Reading the interface of a minibinder against a Nitrososphaera HEPN domain protein

The starting design is a 63-residue minibinder whose three helices lie against a HEPN domain-containing protein from Nitrososphaera.

Target sequence: MPFKYVDDGHRIGMIEDVMSHARQVFEQGLQLEAILLAHEYLEQKLNALHRKAYGPDTIHRRFKQLIDMFRSEGLLRAEDYAVLNEFNRLRNVNANQILDFSLTLRGAKKGDMIKAMDLAVESEQIISRLSQESGERPRKSRKKPRHG

Starting binder: DDDEEEIEKLISRFKPILAVFGYSEEEIEEFVAIIRKAAKKSKNPKKTAKKAAQKLLRRIAKR

This is the structural model for those sequences.
Amino acid sequence: MPFKYVDDGHRIGMIEDVMSHARQVFEQGLQLEAILLAHEYLEQKLNALHRKAYGPDTIHRRFKQLIDMFRSEGLLRAEDYAVLNEFNRLRNVNANQILDFSLTLRGAKKGDMIKAMDLAVESEQIISRLSQESGERPRKSRKKPRHG
Amino acid sequence: DDDEEEIEKLISRFKPILAVFGYSEEEIEEFVAIIRKAAKKSKNPKKTAKKAAQKLLRRIAKR
């Protein structure tokens, strides 16, 4: 059985205005599905920023790795990092809960999904600002800063 | 029989995720076949189907 469809993030690239679609899907009652879609879209944007800063040889990284890195490099304010980190946490916790079919209190709260959707919208705004700020930086090559 | 019911519930929850991500019905059935095949080979079909679905979801969502 071929696995060519499993890792094809290309499908999200075919969706016009992914965040608007995610909100519509959320309102139709497919809340986790909306959060998963939003998370993948935002991770793709974070990876695009990472590749723009470090060049085309940069490997794809997970959402958490990227926000930790951007925070440590001073590119993310503490309050912006907190929004992104909480969105990522809520997505991870609730994705595992749905597939268990025996929803537990740790991830069963519908309030988590509402909060996650709000954080996803705020996260997009943060990433857009980061994209604008990073757009003027030269691409970082393999050349490192000199020391005295 | 309880395992089969729970596996079908898992599949019914997994399919909408794929649809939202833009996969066609044909592609979705290919993913479902992977899950069913993994469960069929296992001494614990329910847990194995769950793990197979989670693995596929993580590939789709994590890239």
């Amino acid at each position: 059985m071929p696995f060519k469809y499993v890792d094809d993030g290309h499908r999200i690239g075919m969706i016009e205005d992914v965040m608007s679609h995610a909100r519509q899907v959320f309102e139709q009652g497919l809340q986790l599905e909306a959060i998963l879609l939003a998370h993948e879209y935002l991770e793709q944007k974070l990876n695009a920023l990472h590749r723009k800063a470090y060049g085309p040889d940069t490997i794809h990284r997970r959402f958490k790795q990227l926000i930790d890195m951007f925070r440590s490099e001073g590119l993310l304010r503490a309050e912006d990092y907190a929004v992104l980190n909480e969105f990522n946490r809520l997505r991870n916790v609730n994705a595992n809960q749905i597939l268990d079919f025996s929803l537990t209190l740790r991830g069963a709260k519908k309030g988590d999904m509402i909060k996650a959707m709000d954080l996803a919208v705020e996260s997009e705004q943060i990433i857009s600002r980061l994209s604008q700020e990073s757009g003027e930086r030269p691409r970082k090559s393999r050349k490192k800063p000199r020391h005295g | 029989d309880d395992d089969e019911e729970e596996i079908e519930k898992l599949i019914s929850r997994f399919k909408p995720i794929l649809a939202v991500f833009g996969y066609s019905e044909e592609e979705i059935e290919e993913f479902v076949a992977i899950i069913r095949k993994a469960a069929k080979k296992s001494k614990n079909p329910k847990k194995t189907a769950k793990k197979a679905a989670q693995k596929l979801l993580r590939r789709i969502a994590k890239r």

Nothing here is measured in a lab: both the structures and the effects of mutations are computed predictions.

Binder helix 1 sets L10 and R13 against the patch formed by target I98, L99 and F101, while its P16, I17, V20 and F21 line the target helix carrying E33, L36, L37 and E40. The following loop and helix 2 meet the target's N-terminal region, and helix 3 reaches target V6, L99 and D100. Below, residues belong to the binder unless marked as the target's. Each mutant is built on and compared with the reference, the best design so far.

1. Q: A61, in helix 3, only grazes target E40 and R91. What does A61N do? A: It is predicted to be harmless, and the reference stays. Asparagine also brushes target D8 and E43, but its contacts all seem too light to matter.

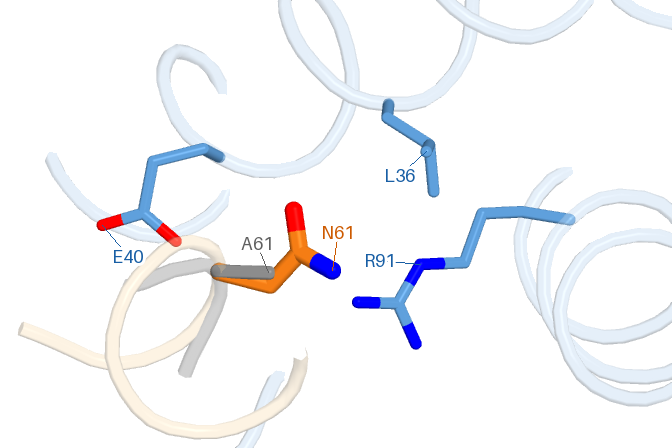
A61N near target L36, E40 and R91, with the old side chain gray, the new one orange and target residues blue. The close-ups each come from a single predicted structure, whose polar contacts are dashed; only those that persist from model to model count as bonds in the text.

2. Q: F31, in helix 2, rests on target V6. How does F31V fare? A: It comes out level in the prediction. Valine meets target F3 instead, apparently trading one hydrophobic contact for another.

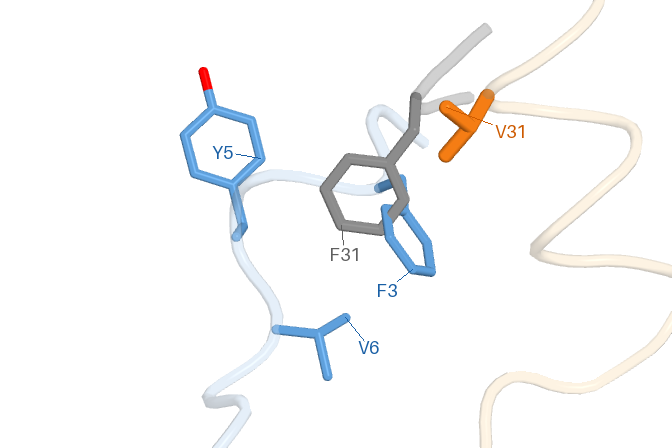
F31V beside target F3, Y5 and V6.

3. Q: In helix 1, R13 lies against target I98 and F101, and P16 against target E33. What follows from R13E+P16D? A: The mutant is predicted to bind more weakly, and its placement becomes uncertain. Added negative charge near target E33 could be unfavorable, though this pair cannot separate the two effects.

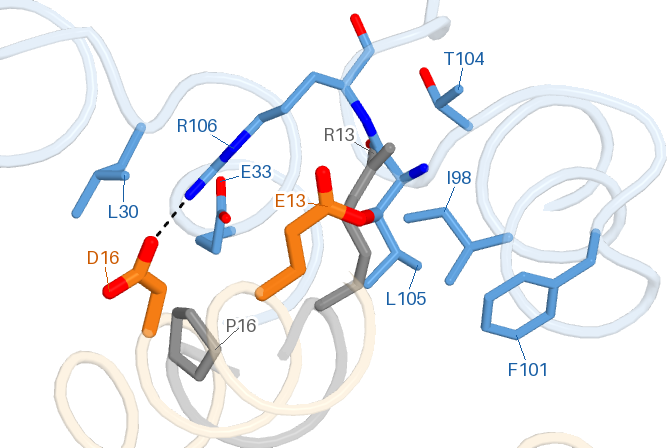
R13E+P16D with target E33, I98, F101 and R106.

4. Q: A33, in helix 2, has no consistent target partner, while R59, in helix 3, touches target V6. What about A33Q+R59L? A: The pair is predicted to be harmful. No reliable binding arrangement emerges, so the cause remains open.

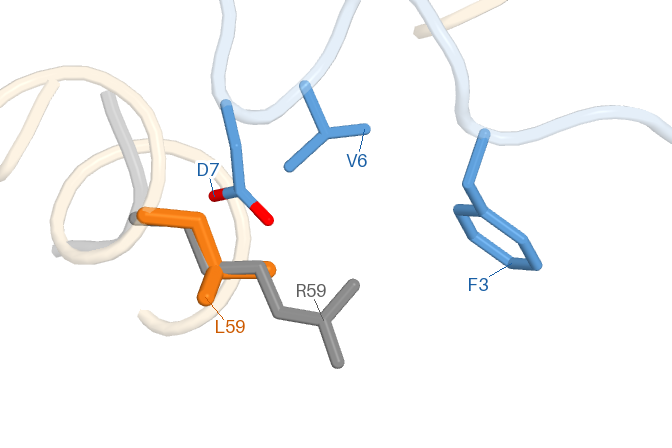
R59L, overlaid on the reference pose, near target F3, V6 and D7.

5. Q: R13Q replaces the arginine lying on target I98 and F101 with a neutral amide. What is the effect? A: Weaker binding is predicted. The model cannot place this binder with confidence; arginine's reach, its charge or both may matter.

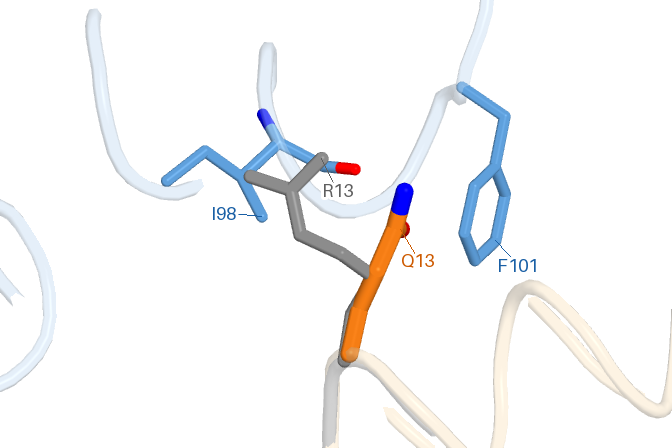
R13Q, overlaid on the reference pose, beside target I98 and F101.

6. Q: V20, in helix 1, nestles among target V25, E33 and L37. How does V20S compare? A: It comes out behind in the prediction, with no dependable pose. Small, polar serine probably gives up valine's hydrophobic packing.

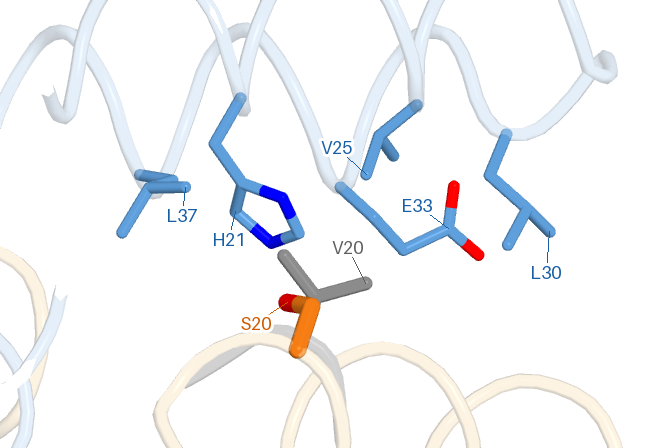
V20S, overlaid on the reference pose, among target V25, E33 and L37.

7. Q: What does R13E do alone, at the contact with target I98 and F101? A: It is predicted to be harmful even without P16D. The pose is again uncertain. Since neutral and acidic replacements both fall behind, losing arginine is a likelier explanation than gaining negative charge alone.

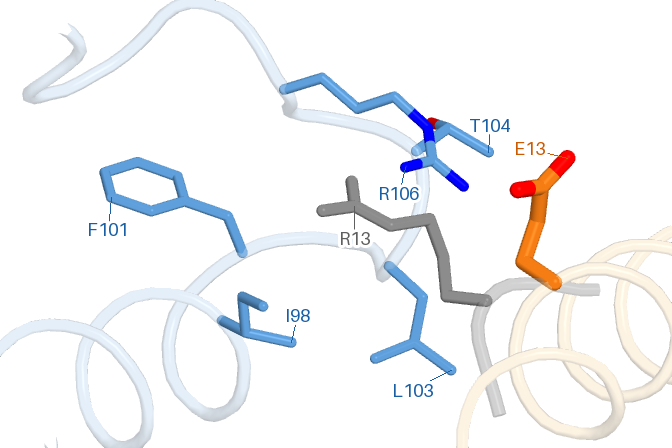
R13E with target I98, F101 and R106.

8. Q: Y23, in the loop after helix 1, leans on target Y5 and R11. Where does Y23N land? A: Predicted binding is about the same. The binder shifts and asparagine merely skims target R11, suggesting that the ring is dispensable in this design.

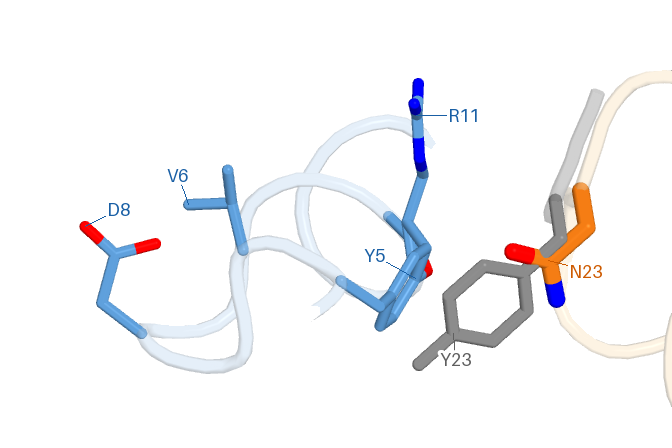
Y23N near target Y5, V6, D8 and R11.

9. Q: V20 contacts target V25, E33 and L37, and R59 contacts target V6. What happens with V20Y+R59K? A: This mutant is predicted to bind more weakly and has no well-defined placement. Tyrosine may be too bulky for valine's niche, although neither mutation is tested alone here.

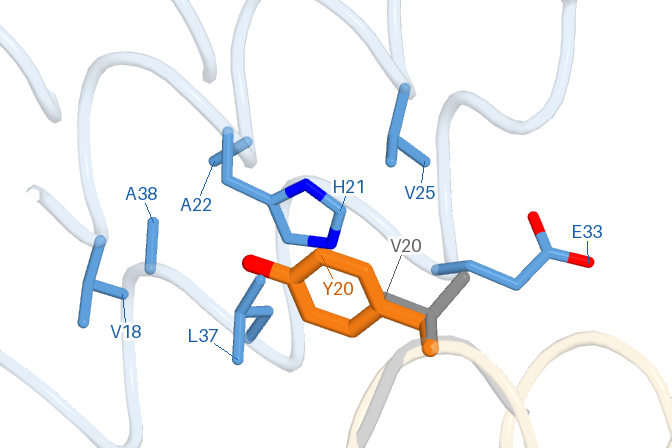
V20Y, overlaid on the reference pose, among target H21, V25, E33 and L37.

10. Q: K50, in helix 3, forms a salt bridge with target D100. What does K50F do? A: The prediction shows little change. Phenylalanine lies against target L99, D100 and F101, so new packing may offset the lost charge pair.

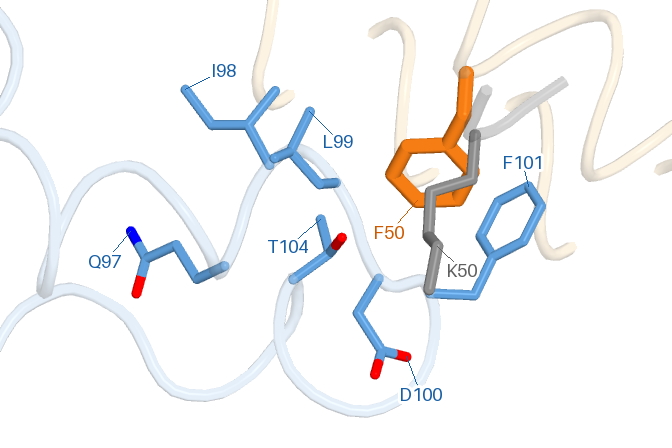
K50F beside target L99, D100 and F101.

11. Q: R59I puts a branched hydrocarbon where arginine touches target V6. How does it fare? A: It is predicted to be harmless. Isoleucine keeps that contact, which apparently needs no charge. Lost charge alone is thus an unlikely explanation for mutant 4.

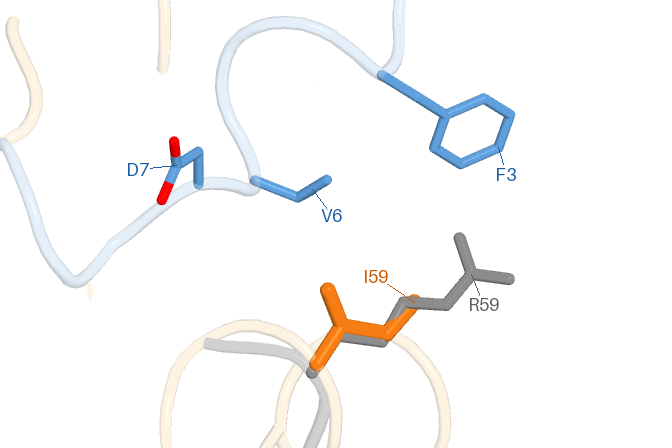
R59I near target F3, V6 and D7.

12. Q: A61V enlarges the alanine at the edge of target E40 and R91. What is the result? A: The mutant is predicted to bind more tightly and becomes the reference. Valine only brushes target E40, so the contacts do not explain the gain. Given the neutral result for asparagine, nonpolar bulk may be what helps.

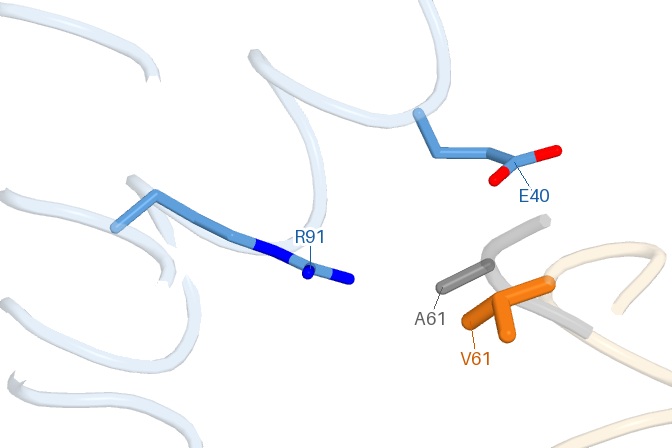
A61V with target E40 and R91.

13. Q: In this reference, R59 rests on target F3. What does R59K do alone? A: It comes out even in the prediction and is not kept. Lysine grazes target D8, and the K62 backbone gains a hydrogen bond to target R62, while K50 leaves target D100 and L56 leaves target F3. These changes may cancel. The result also points toward V20Y as the problem in mutant 9, though the background differs.

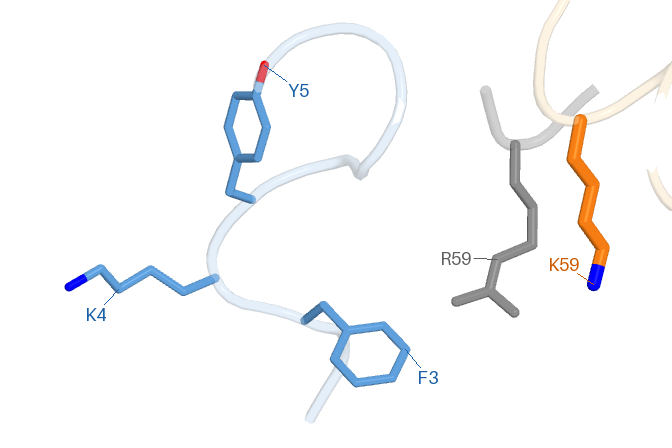
R59K near target F3, K4 and Y5.

14. Q: L56, in helix 3, touches target F3, and K62, in the C-terminal tail, touches target H60. How does L56I+K62L compare? A: It comes out far ahead in the prediction, and both mutations join the reference. I56 still meets target F3, while L62 settles among target L36, A95, I98 and L99. The binder shifts: Y23 gains a hydrogen bond to target D7, R58 meets target L99 and R59 meets target M1, while R13, P16 and I17 part from target I98, E33 and L36, respectively. Burying leucine in a hydrophobic pocket is a plausible reason, but neither mutation is isolated.

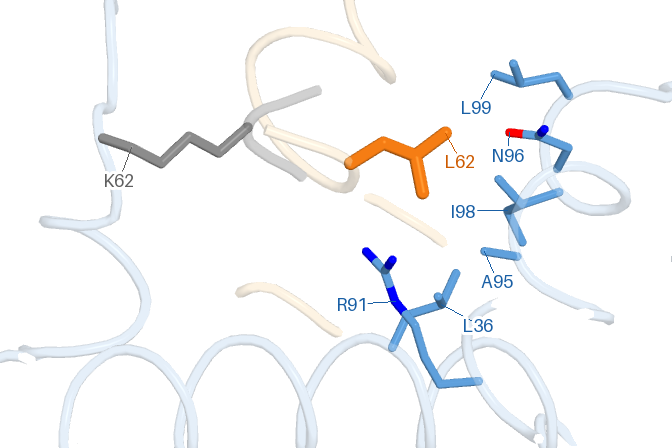
K62L among target L36, A95, I98 and L99, with the earlier binder overlaid on the mutant's pose.

15. Q: R13 now lies against target F101 and R106, close to the latter's like charge. It hydrogen-bonds to the backbone of target F101, and its own backbone bonds to target R106. What does R13Y do? A: The mutation is predicted to be harmful. Tyrosine moves to target L103 and T104. The V61 backbone gains a hydrogen bond to target R91, but Y23 and E30 lose theirs to target D7 and Y5. A rigid ring probably cannot reproduce arginine's hold on target F101.

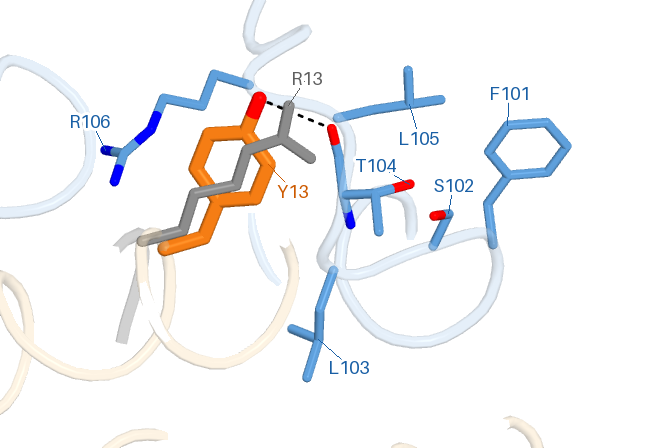
R13Y beside target F101, L103, T104 and R106.

16. Q: R13 engages target F101 and R106, and E27, in helix 2, forms a salt bridge with target R11. What follows from R13T+E27D? A: Much weaker binding is predicted, with no trustworthy pose. Both side chains are shorter and may fail to reach their partners, but their separate shares are unknown.

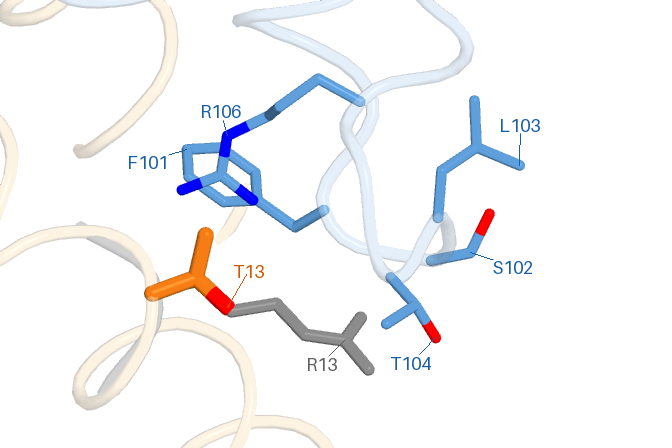
R13T, overlaid on the reference pose, near target F101, T104 and R106.

17. Q: I17, in helix 1, now rests on target I98. Where does I17T land? A: It is predicted to be helpful and is carried forward. Threonine keeps target I98 and adds target E33, and K50 meets target F101. Meanwhile Y23 loses its bond to target D7, E30 its packing against target Y5, and R59 its contact with target M1. A side chain with both a methyl and a hydroxyl may suit this boundary between nonpolar and charged surfaces.

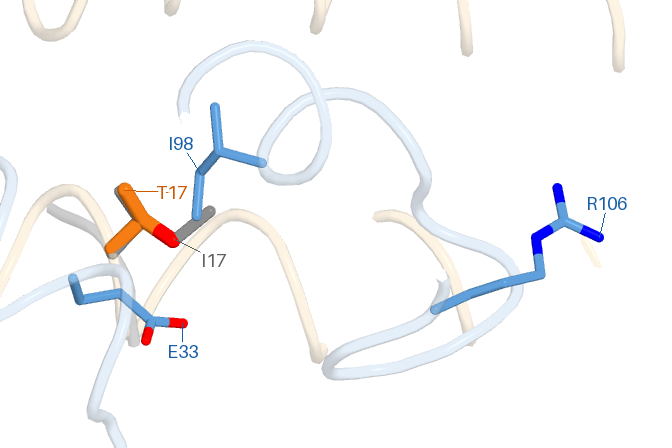
I17T with target E33, I98 and R106.

18. Q: L62 sits among target L36, A95, I98 and L99. What does L62F do? A: It comes out far behind in the prediction. Phenylalanine keeps most of those neighbors but exchanges target I98 for target R91. The pocket seems to suit leucine's branched shape better than a larger, flat ring.

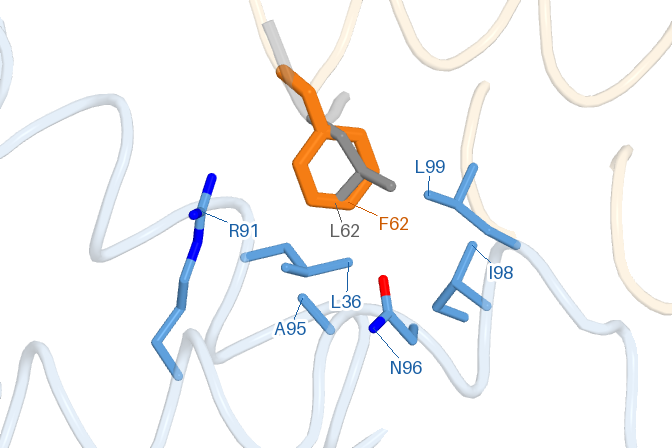
L62F among target L36, R91, A95, I98 and L99.

The best design overall is mutant 17, which carries I17T+L56I+A61V+K62L. Its modelled interface is confident, and it is predicted to bind far more tightly than the start.

Final binder: DDDEEEIEKLISRFKPTLAVFGYSEEEIEEFVAIIRKAAKKSKNPKKTAKKAAQKILRRIVLR

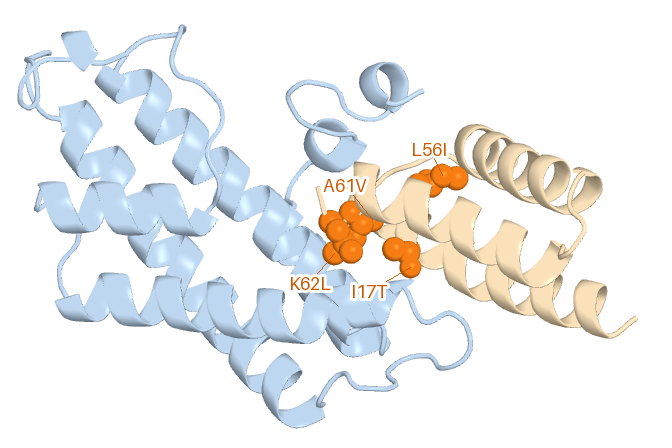
The final complex, with the target pale blue, the binder pale orange and side chains that differ from the start as orange spheres.

The predictions favor a binder that covers the hydrophobic surface around target L36, A95, I98, L99 and F101. They prefer valine at binder position 61 and leucine at 62, the latter introduced together with isoleucine at 56. Binder L10, F14, A53 and L57 gather around target F101, and F21 lies against target I12, L36, L37 and E40, although these positions are not varied.

In helix 1, the predictions favor arginine at 13, threonine at 17 and a compact hydrophobic valine at 20. Modelled salt bridges from E27 to target R11 and from R63 to target E40 add to the packing. Positions 23, 31, 50 and 59 tolerate the single mutations tried. The changes to avoid, on these predictions, are replacing R13, putting serine or probably a bulky ring at 20, and enlarging L62 to phenylalanine.